# Substitutions in a nanobody against a Bacteroidales sortase

The target, a Bacteroidales sortase or one domain of it: MKIYHGSTEIIHTPTILETQRFLDFGKGFYTTTNYEQAQRWALIKQKRIGTNAEAIVNVYNFDEKMLESDIFRVKLYKYTDEAWLDFIVTNRRTIAPHDFDIVMGAVANDTLYQTLTLYETGILTKQETIVRLKAHILFDQLSFHTAEVLKHVKFEDSVNLVL

The starting nanobody: EVQLLESGGGLVQPGGSLRLSCAASGRTDNIDAMGWFRQAPGKGREFVATISLDNGKTYYGDSVKGRFTISRDNSKNTAYLQMNSLRAEDTAVYYCAAELGSYYVSRYESNMYYWGQGTQVTVSS

A model of the two together, with the target as the first chain:
């Protein structure tokens, strides 16, 4: 399967970077199967750094059969349900890693970030939070959380988004 | 909320059989898999079996393959564990567990969202 990562750099060998921000699925290398989503991420990252930065979509191949194999610990969230919400909230509150190699599911955007904050502060119940989250169209991300699984994310190409 | 209710535990002789049941009730629409884990005294929780409620695909722990069979009745939101050729090492508390919203059936305790209270299985002469 083809997967994409929006960046300001060509990334031949993906790694798990230490970051200071909340990540919905924890520390990892985040990809999407939606090319337009990866373009948006690349442009957002370019804008953050400045007009001289590049906007690049990195293209990788990953064997989809690895998602069903016994080799890796995999969690693929179908919905923004109770399990997804608890996982997101735990990863936002703690540094302790979960034990999955691969996670897939919806990722909160800026608008939904406010809803998650209301839940975390006790203003919304879990059910009220889930109902509000289902009202939005979200894009799934496929995230890789160990060096071992990243050996299977094979660089194919990169696209420079010339403005 | 979801509640998982186990039944069918008990005392059985070596070589005997038991059938465990786990009925899910409440908001069950997002339950995609059900399974069984067990815990012997002084040991960690061990994977026994899981079944997809969507397509019926099954996974078994190595220690129970060929002796245990997991099955489902989606009309009752119930999973069954048929345990044959029971051995003393099968003595444990058996916990039903359910996985929410997943495309693939997991074998990992950490993927299970709901847990039953457990039912005791004792294999003794």
């Amino acid at each position: 399967m083809k997967i994409y990562h929006g960046s300001t750099e060509i990334i031949h060998t993906p790694t798990i970077l230490e970051t200071q921000r909340f990540l919905d699925f924890g520390k990892g290398f985040y990809t999407t199967t939606n090319y337009e989503q990866a373009q948006r991420w690349a442009l957002i990252k370019q804008k953050r750094i400045g007009t001289n930065a590049e906007a690049i979509v990195n293209v990788y191949n990953f064997d989809e059969k690895m998602l069903e194999s016994d080799i890796f610990r995999v969690k693929l969230y179908k919905y923004t349900d109770e399990a997804w919400l608890d996982f997101i909230v735990t990863n936002r509150r703690t540094i302790a890693p979960h034990d999955f190699d691969i996670v897939m599911g919806a990722v909160a955007n800026d608008t939904l970030y406010q809803t998650l904050t209301l839940y975390e502060t006790g203003i919304l119940t879990k059910q009220e939070t889930i109902v509000r989250l289902k009202a939005h169209i979200l894009f799934d991300q496929l995230s890789f959380h160990t060096a071992e699984v990243l050996k299977h994310v094979k660089f194919e190409d990169s696209v420079n988004l010339v403005l | 909320e979801v509640q998982l209710l186990e039944s069918g535990g008990g005392l059985v002789q070596p070589g005997g059989s038991l059938r465990l049941s786990c009925a899910a009730s409440g908001r069950t629409d997002n339950i995609d898999a059900m399974g069984w884990f067990r815990q012997a005294p002084g040991k960690g929780r061990e994977f026994v079996a899981t079944i997809s409620l969507d397509n019926g695909k099954t996974y078994y722990g190595d220690s129970v393959k060929g002796r245990f069979t997991i099955s489902r009745d989606n009309s009752k939101n119930t999973a069954y564990l048929q345990m044959n050729s029971l051995r003393a090492e099968d003595t444990a508390v058996y916990y039903c567990a359910a996985e929410l919203g997943s495309y693939y059936v997991s074998r990992y305790e950490s993927n299970m969202y709901y847990w039953g209270q457990g039912t005791q299985v004792t294999v003794s002469s």

The site centres on a target strand, Val74 to Leu76, and the following loop, which carries Lys78. Around it lie the target's Glu68, Asp70 and Phe100, and a helix bearing Glu82, Ala83 and Asp86. The nanobody reaches this surface mainly through CDR3, its third binding loop. Both chains are numbered sequentially, not by an antibody scheme.

All structures and outcomes here are predicted by a model, and none is measured. Each design is made from, and compared with, the best so far, called the template.

## Design 1: Position 110

Changing serine 110 to isoleucine in CDR3 lowers predicted affinity. The serine only grazes the target's Asp99 and Phe100. The model cannot place the variant reliably, so its contacts are unknown, but a branched, nonpolar group may fit poorly beside the aspartate.

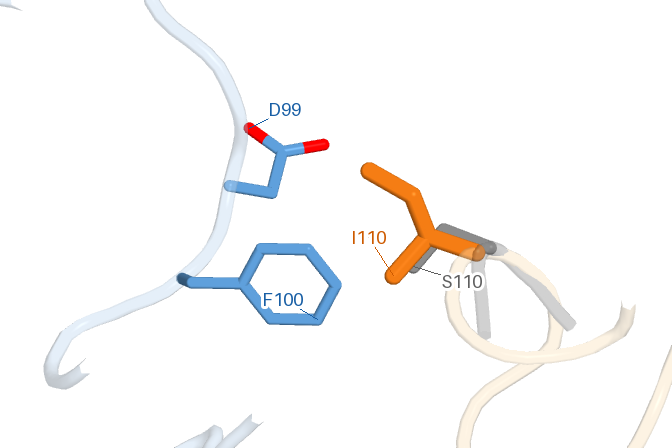
Serine 110 (old side chain, gray) to isoleucine (new, orange), with target residues Asp99 and Phe100 in blue. These views use one predicted model apiece and draw its polar contacts as dashes; only those that persist from model to model count as bonds in the text.

## Design 2: Position 57

With lysine 57 changed to tyrosine in CDR2, the nanobody is predicted to bind more weakly. The lysine forms a salt bridge with the target's Glu68. No dependable complex emerges, and the loss of that charge pair is a plausible cause.

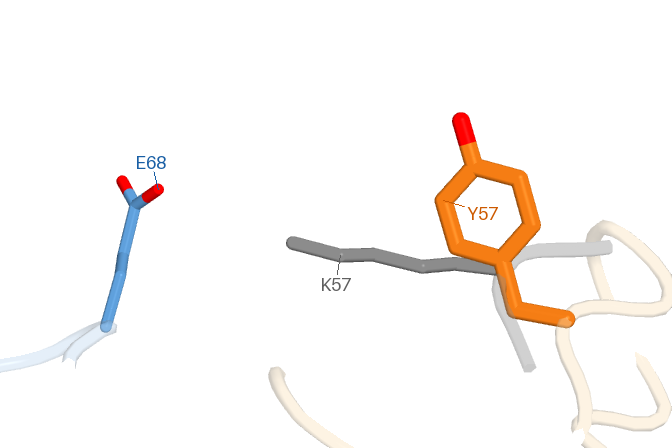
Lysine 57 to tyrosine, with the target's Glu68.

## Design 3: Position 107

The substitution of arginine 107 to alanine in CDR3 is predicted to be deleterious. The arginine pairs with Asp70 in a target loop. The variant's placement is uncertain, but alanine has neither the reach nor the charge to keep this salt bridge.

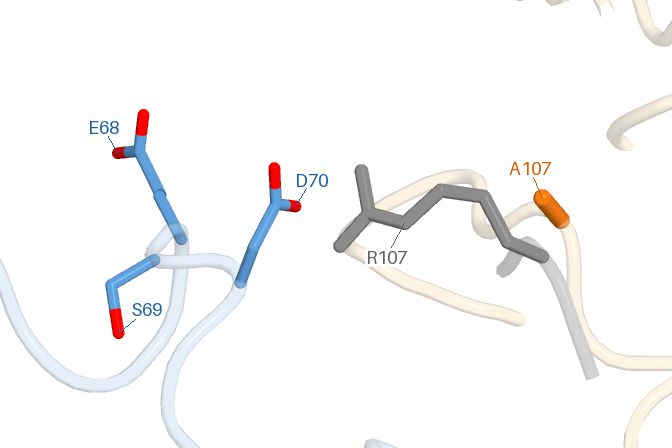
Arginine 107 to alanine, with the target's Glu68, Ser69 and Asp70.

## Design 4: Position 113

Changing tyrosine 113 to asparagine, late in CDR3, makes binding less likely, by the model. The tyrosine lies against the target's Glu82, Ala83 and Asp86, and hydrogen bonds to its Asp86 and Lys126. The variant has no clear binding mode. Asparagine can form hydrogen bonds, but is probably too short to cover the helix and reach these partners.

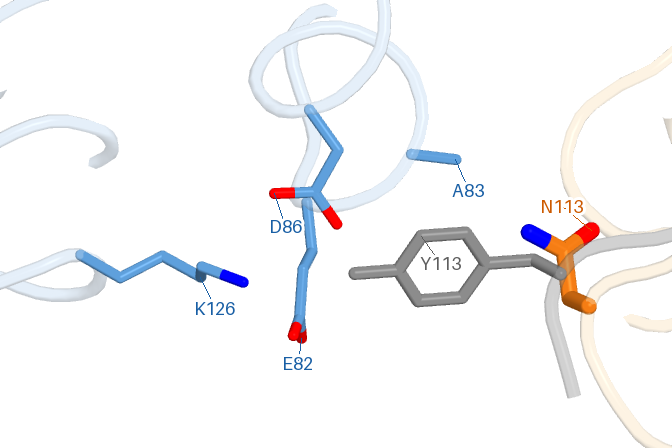
Tyrosine 113 to asparagine, with the target's Glu82, Ala83, Asp86 and Lys126.

## Design 5: Positions 32 and 111

This design combines aspartate 32 to asparagine in CDR1 with asparagine 111 to histidine in CDR3, and predicted affinity falls. In the template, Asp32 forms a salt bridge with the target's Lys78, and Asn111 rests on the target's Phe100. The new interface is unresolved. The lost charge, the bulkier histidine or both could be responsible.

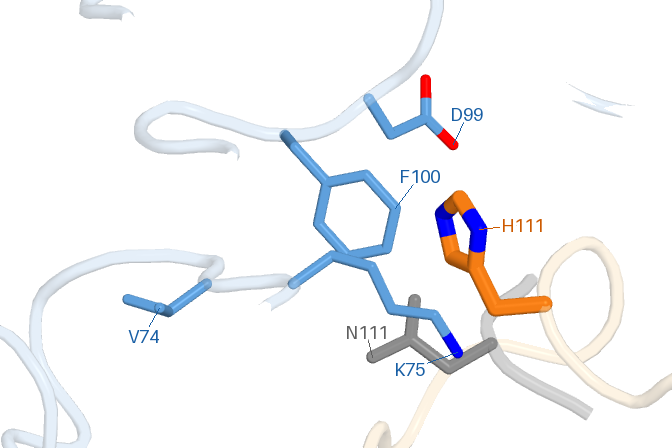
Asparagine 111 to histidine, with the target's Val74, Lys75, Asp99 and Phe100.

## Design 6: Position 102

Serine 102 to glutamate in CDR3 is predicted to be harmful. The serine makes only glancing contact with the target's Lys75, Leu76 and Lys78. Two lysines might seem to invite an acid, yet the model finds no convincing complex. There may be too little room for a long side chain so near the strand.

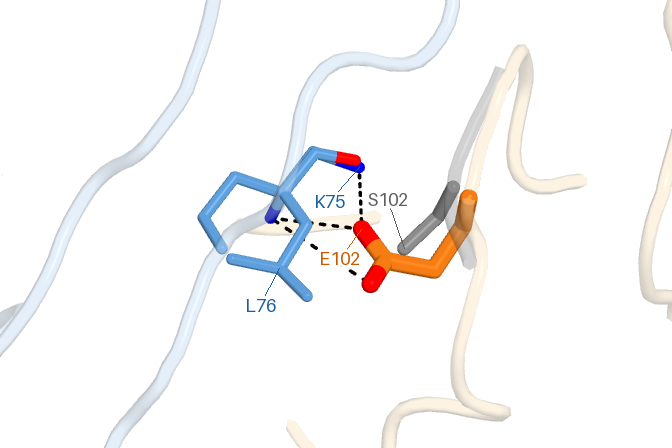
Serine 102 to glutamate, with the target's Lys75 and Leu76.

## Design 7: Position 113

Changing tyrosine 113 to valine weakens predicted binding. No trustworthy structure results, but valine's side chain cannot make the tyrosine's hydrogen bonds to the target's Asp86 and Lys126, and it offers the helix less surface. A small hydrophobic group appears insufficient.

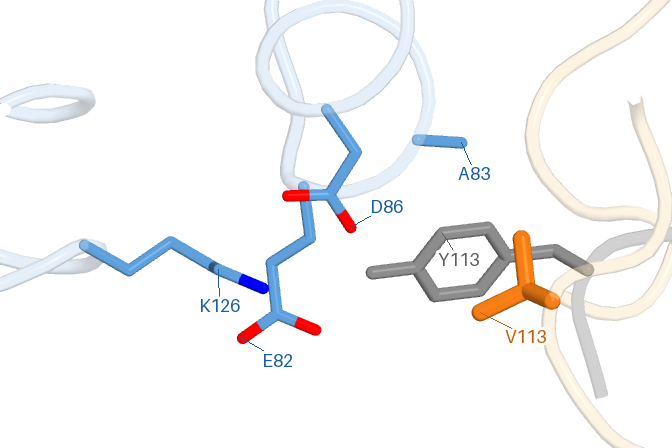
Tyrosine 113 to valine, with the target's Glu82, Ala83, Asp86 and Lys126.

## Design 8: Position 104

With tyrosine 104 changed to isoleucine in CDR3, the nanobody is predicted to bind more tightly. Both side chains touch the target's Leu67, Glu68 and Leu76, but the neighbouring nanobody residue Tyr103 now also reaches the target's Tyr77 and Met104. The compact isoleucine may suit the two leucines while letting the loop settle closer. This design replaces the starting sequence as the template.

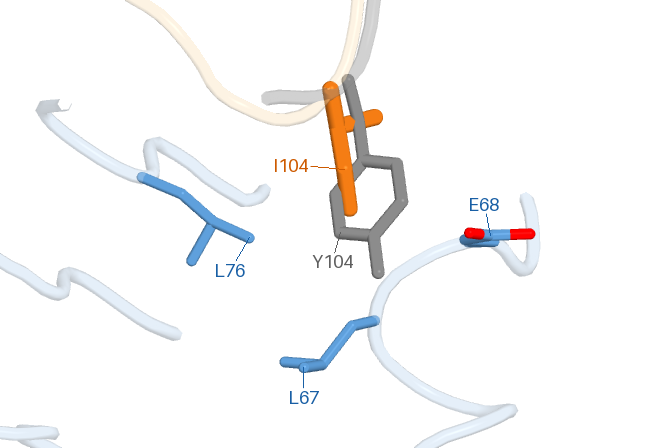
Tyrosine 104 to isoleucine, with the target's Leu67, Glu68 and Leu76.

## Design 9: Position 99

On changing glutamate 99 to valine in CDR3, predicted affinity falls sharply. The glutamate forms a salt bridge with Lys75 on the target's central strand. Valine cannot do so, and the model no longer settles on a complex, which suggests that this charge pair helps anchor the loop.

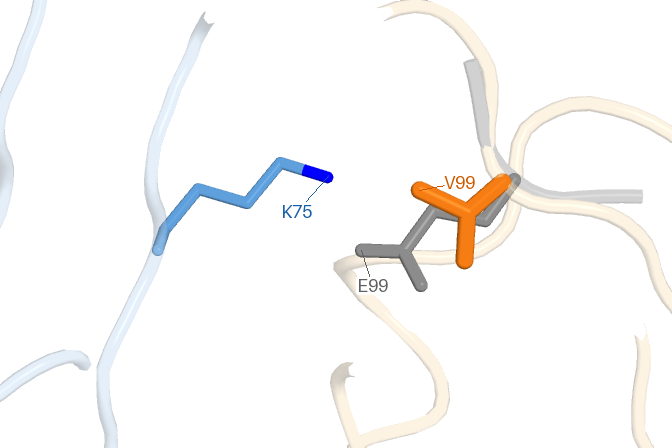
Glutamate 99 to valine, with the target's Lys75.

## Design 10: Position 111

On changing asparagine 111 to alanine, predicted affinity rises sharply. In the template, the asparagine touches the target's Phe100 and hydrogen bonds to the backbone of its Val74. Alanine keeps the Phe100 contact, while the nanobody's Tyr108 takes up a bond to that backbone and also meets Phe100. The smaller side chain seems to make room for the nearby ring. This design becomes the template, carrying Ile104 and Ala111.

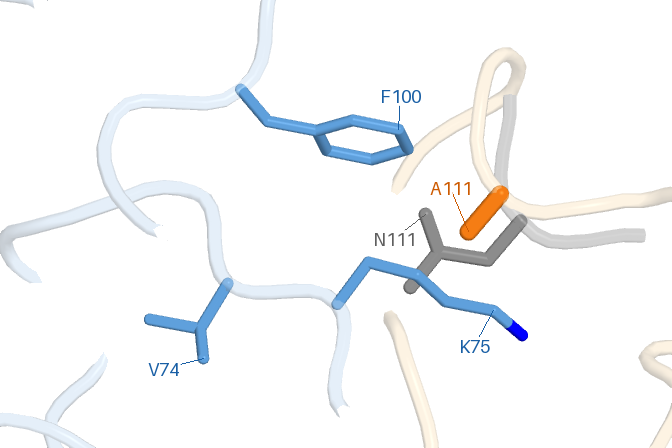
Asparagine 111 to alanine, with the target's Val74, Lys75 and Phe100.

## Design 11: Position 113

Tyrosine 113 to arginine is predicted to be strongly deleterious. It removes the ring that covers the target's Glu82, Ala83 and Asp86, and the variant cannot be positioned with confidence. Although arginine could in principle pair with those acids, a flexible cation is apparently a poor replacement for a flat ring with a hydroxyl.

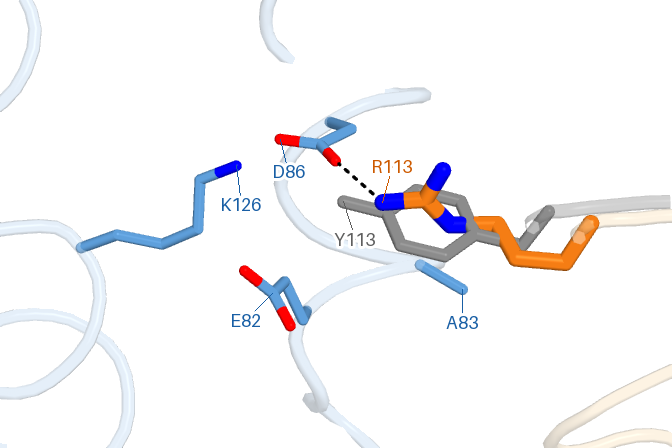
Tyrosine 113 to arginine, with the target's Glu82, Ala83, Asp86 and Lys126.

## Design 12: Position 103

Tyrosine 103 to tryptophan in CDR3 is predicted to be neutral. Tryptophan retains the backbone hydrogen bond with the target's Leu76 and still lies against Leu76 and Lys78, but loses touch with the target's Tyr77 and Met104. The retained contacts may be the ones that matter most. The template keeps its tyrosine.

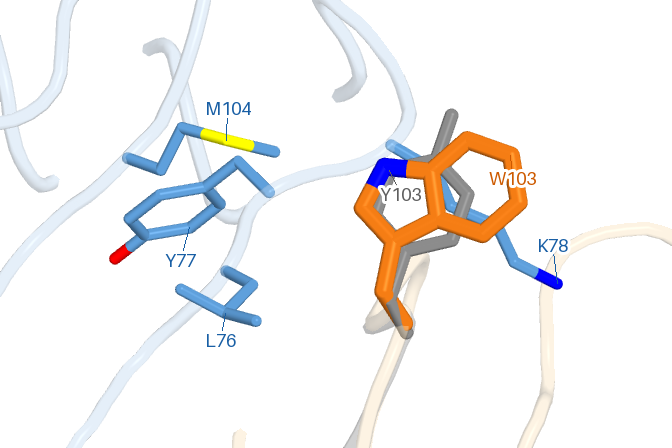
Tyrosine 103 to tryptophan, with the target's Leu76, Tyr77, Lys78 and Met104.

## Design 13: Position 101

Changing glycine 101 to phenylalanine in CDR3 makes the nanobody far less likely to bind, by the model. The glycine's backbone hydrogen bond with the target's Lys78 gives way to packing against Lys78 and Tyr79. The nanobody also loses its Asp32 salt bridge, and the hydrogen bonds from its Leu100 and Tyr108 to the target's Lys75 and Val74.

New contacts appear, including hydrogen bonds from the nanobody's Asn30 and Tyr108 to the target's Glu82 and Phe72 backbone, respectively, but do not compensate. The added bulk probably shifts the loop out of its close fit along the strand.

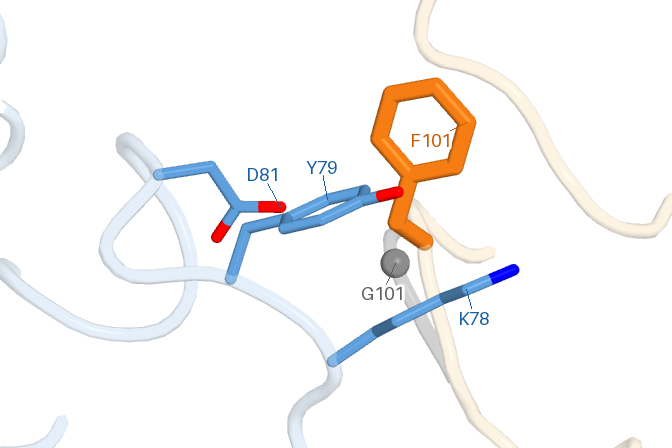
Glycine 101 to phenylalanine, with the target's Lys78, Tyr79 and Asp81.

## Design 14: Position 113

With tyrosine 113 changed to glutamate, the design is predicted to bind much more weakly. Glutamate forms a salt bridge with the target's Lys75 and still touches its Ala83, but the hydrogen bonds to its Asp86 and Lys126 disappear. The nanobody's Leu100 and Tyr114 lose their helix contacts too, although its Asn30 and Ala111 gain hydrogen bonds elsewhere. A new salt bridge seems not to repay a loosened hold on the helix.

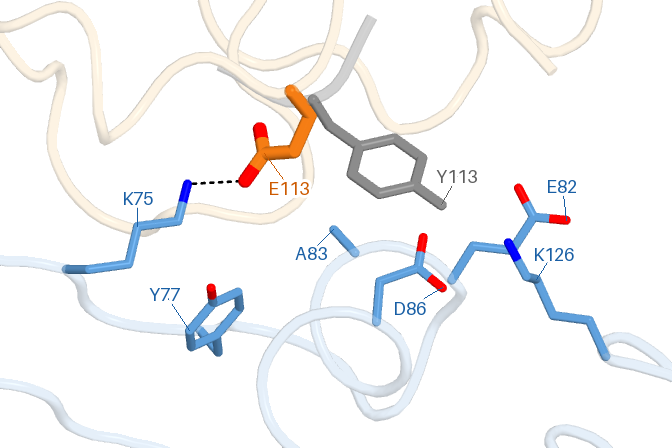
Tyrosine 113 to glutamate, with the target's Lys75, Glu82, Ala83, Asp86 and Lys126.

## Design 15: Positions 110 and 113

Together, serine 110 to threonine and tyrosine 113 to leucine are predicted to be very harmful. In this template Ser110 hydrogen bonds to the target's Asp99, and Tyr113 holds the target helix. The model gives no reliable arrangement for the variant. Losing the tyrosine could suffice, judging by earlier designs, but the threonine's share cannot be separated.

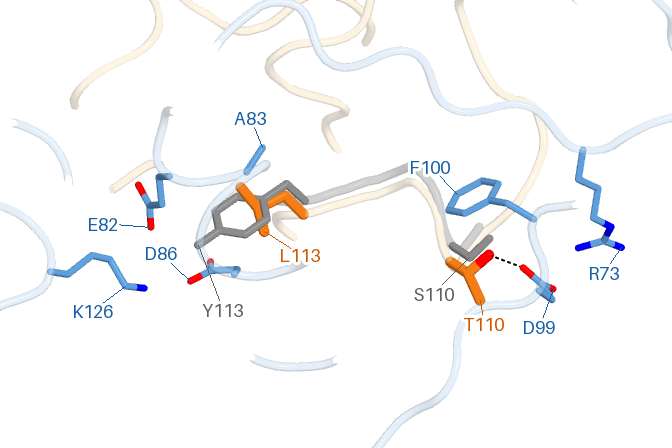
Serine 110 to threonine and tyrosine 113 to leucine, with target residues including Glu82, Asp86, Asp99 and Phe100.

## Design 16: Position 104

Changing isoleucine 104 to tryptophan lowers predicted affinity. Tryptophan keeps contact with the target's Glu68 and Leu76 but loses its Leu67. Since isoleucine fares better than both tyrosine and tryptophan, this patch appears to prefer a compact aliphatic group to a large ring.

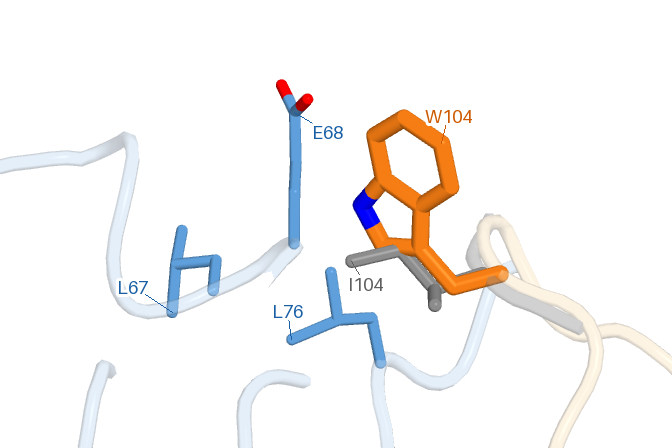
Isoleucine 104 to tryptophan, with the target's Leu67, Glu68 and Leu76.

## Design 17: Positions 32 and 108

This design combines aspartate 32 to glutamate in CDR1 with tyrosine 108 to phenylalanine in CDR3, and the pair is predicted to be beneficial. Glutamate keeps the salt bridge to the target's Lys78, though not the packing against it. Phenylalanine still lies on the target's Arg73, Val74 and Phe100, but has no hydroxyl to bond to the Val74 backbone. The nanobody's Leu100 gains contact with the target's Asp81, while its Ala111 leaves the target's Phe100.

These contacts do not clearly explain the gain, and neither substitution can be credited alone. Both pass into the template.

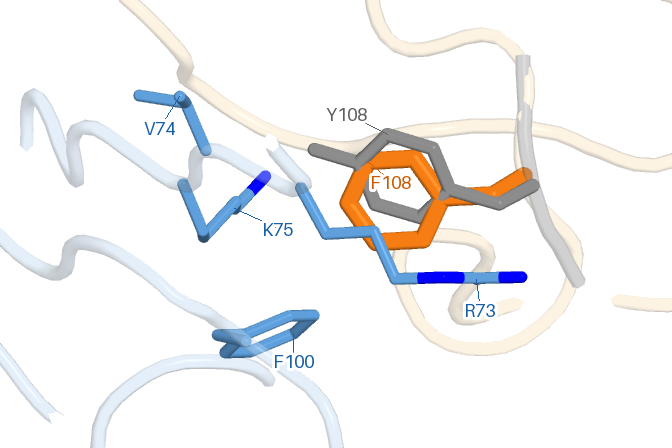
Tyrosine 108 to phenylalanine, with the target's Arg73, Val74, Lys75 and Phe100.

## Design 18: Position 107

With arginine 107 changed to tryptophan, predicted affinity falls steeply. The arginine both rests against the target's Asp70 and forms a salt bridge with it. The variant's own binding geometry is uncertain. As small alanine and bulky tryptophan both fare worse, the missing positive charge is the likeliest common cause.

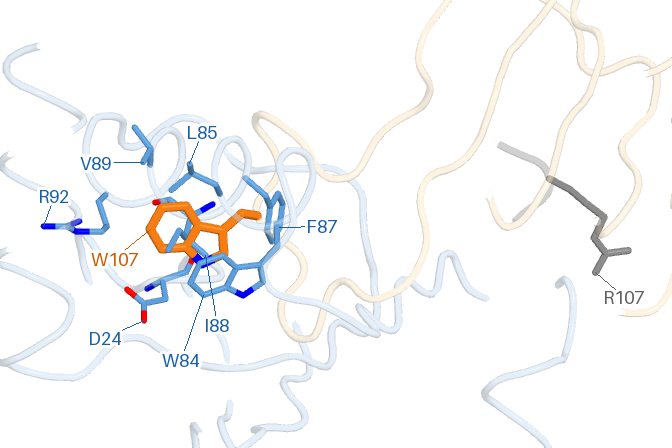
Arginine 107 to tryptophan, with the variant overlaid on the template's pose and the target's Asp24, Trp84, Leu85, Phe87, Ile88, Val89 and Arg92 drawn.

## The final design

The best design overall is design 17, which is predicted to bind far more tightly than the starting nanobody and has a confidently modelled interface. It carries aspartate 32 to glutamate, tyrosine 104 to isoleucine, tyrosine 108 to phenylalanine and asparagine 111 to alanine.

Its sequence: EVQLLESGGGLVQPGGSLRLSCAASGRTDNIEAMGWFRQAPGKGREFVATISLDNGKTYYGDSVKGRFTISRDNSKNTAYLQMNSLRAEDTAVYYCAAELGSYIVSRFESAMYYWGQGTQVTVSS

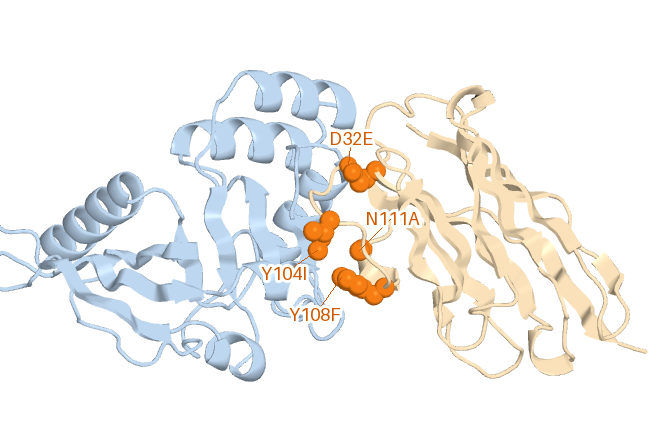
The final complex, with the target in pale blue, the nanobody in pale orange and the side chains that differ from the start as orange spheres.

## What this target wants from a binder

The predictions favor a CDR3 that runs closely along the target from Lys75 to Lys78, hydrogen bonding through nanobody residues 100 to 103. Glycine at 101 and serine at 102 suit this fit, while 103 accepts tyrosine or tryptophan.

Around that core, they favor complementary charges: nanobody Glu99 for target Lys75, nanobody Arg107 for target Asp70, and probably an acid at 32 for target Lys78. Lysine is also preferred to tyrosine at 57, although its salt bridge is absent from the final interface.

For packing, the model prefers a nanobody with compact isoleucine at 104 and small alanine at 111, near an aromatic ring at 108 whose hydroxyl appears dispensable. At 113 it prefers tyrosine, which both covers the target helix and hydrogen bonds to it, to every replacement tried.

The changes to avoid, by these predictions, are replacing that tyrosine, removing the charge at 99 or 107, placing a large ring at 101 or 104, and adding bulk at serines 102 and 110.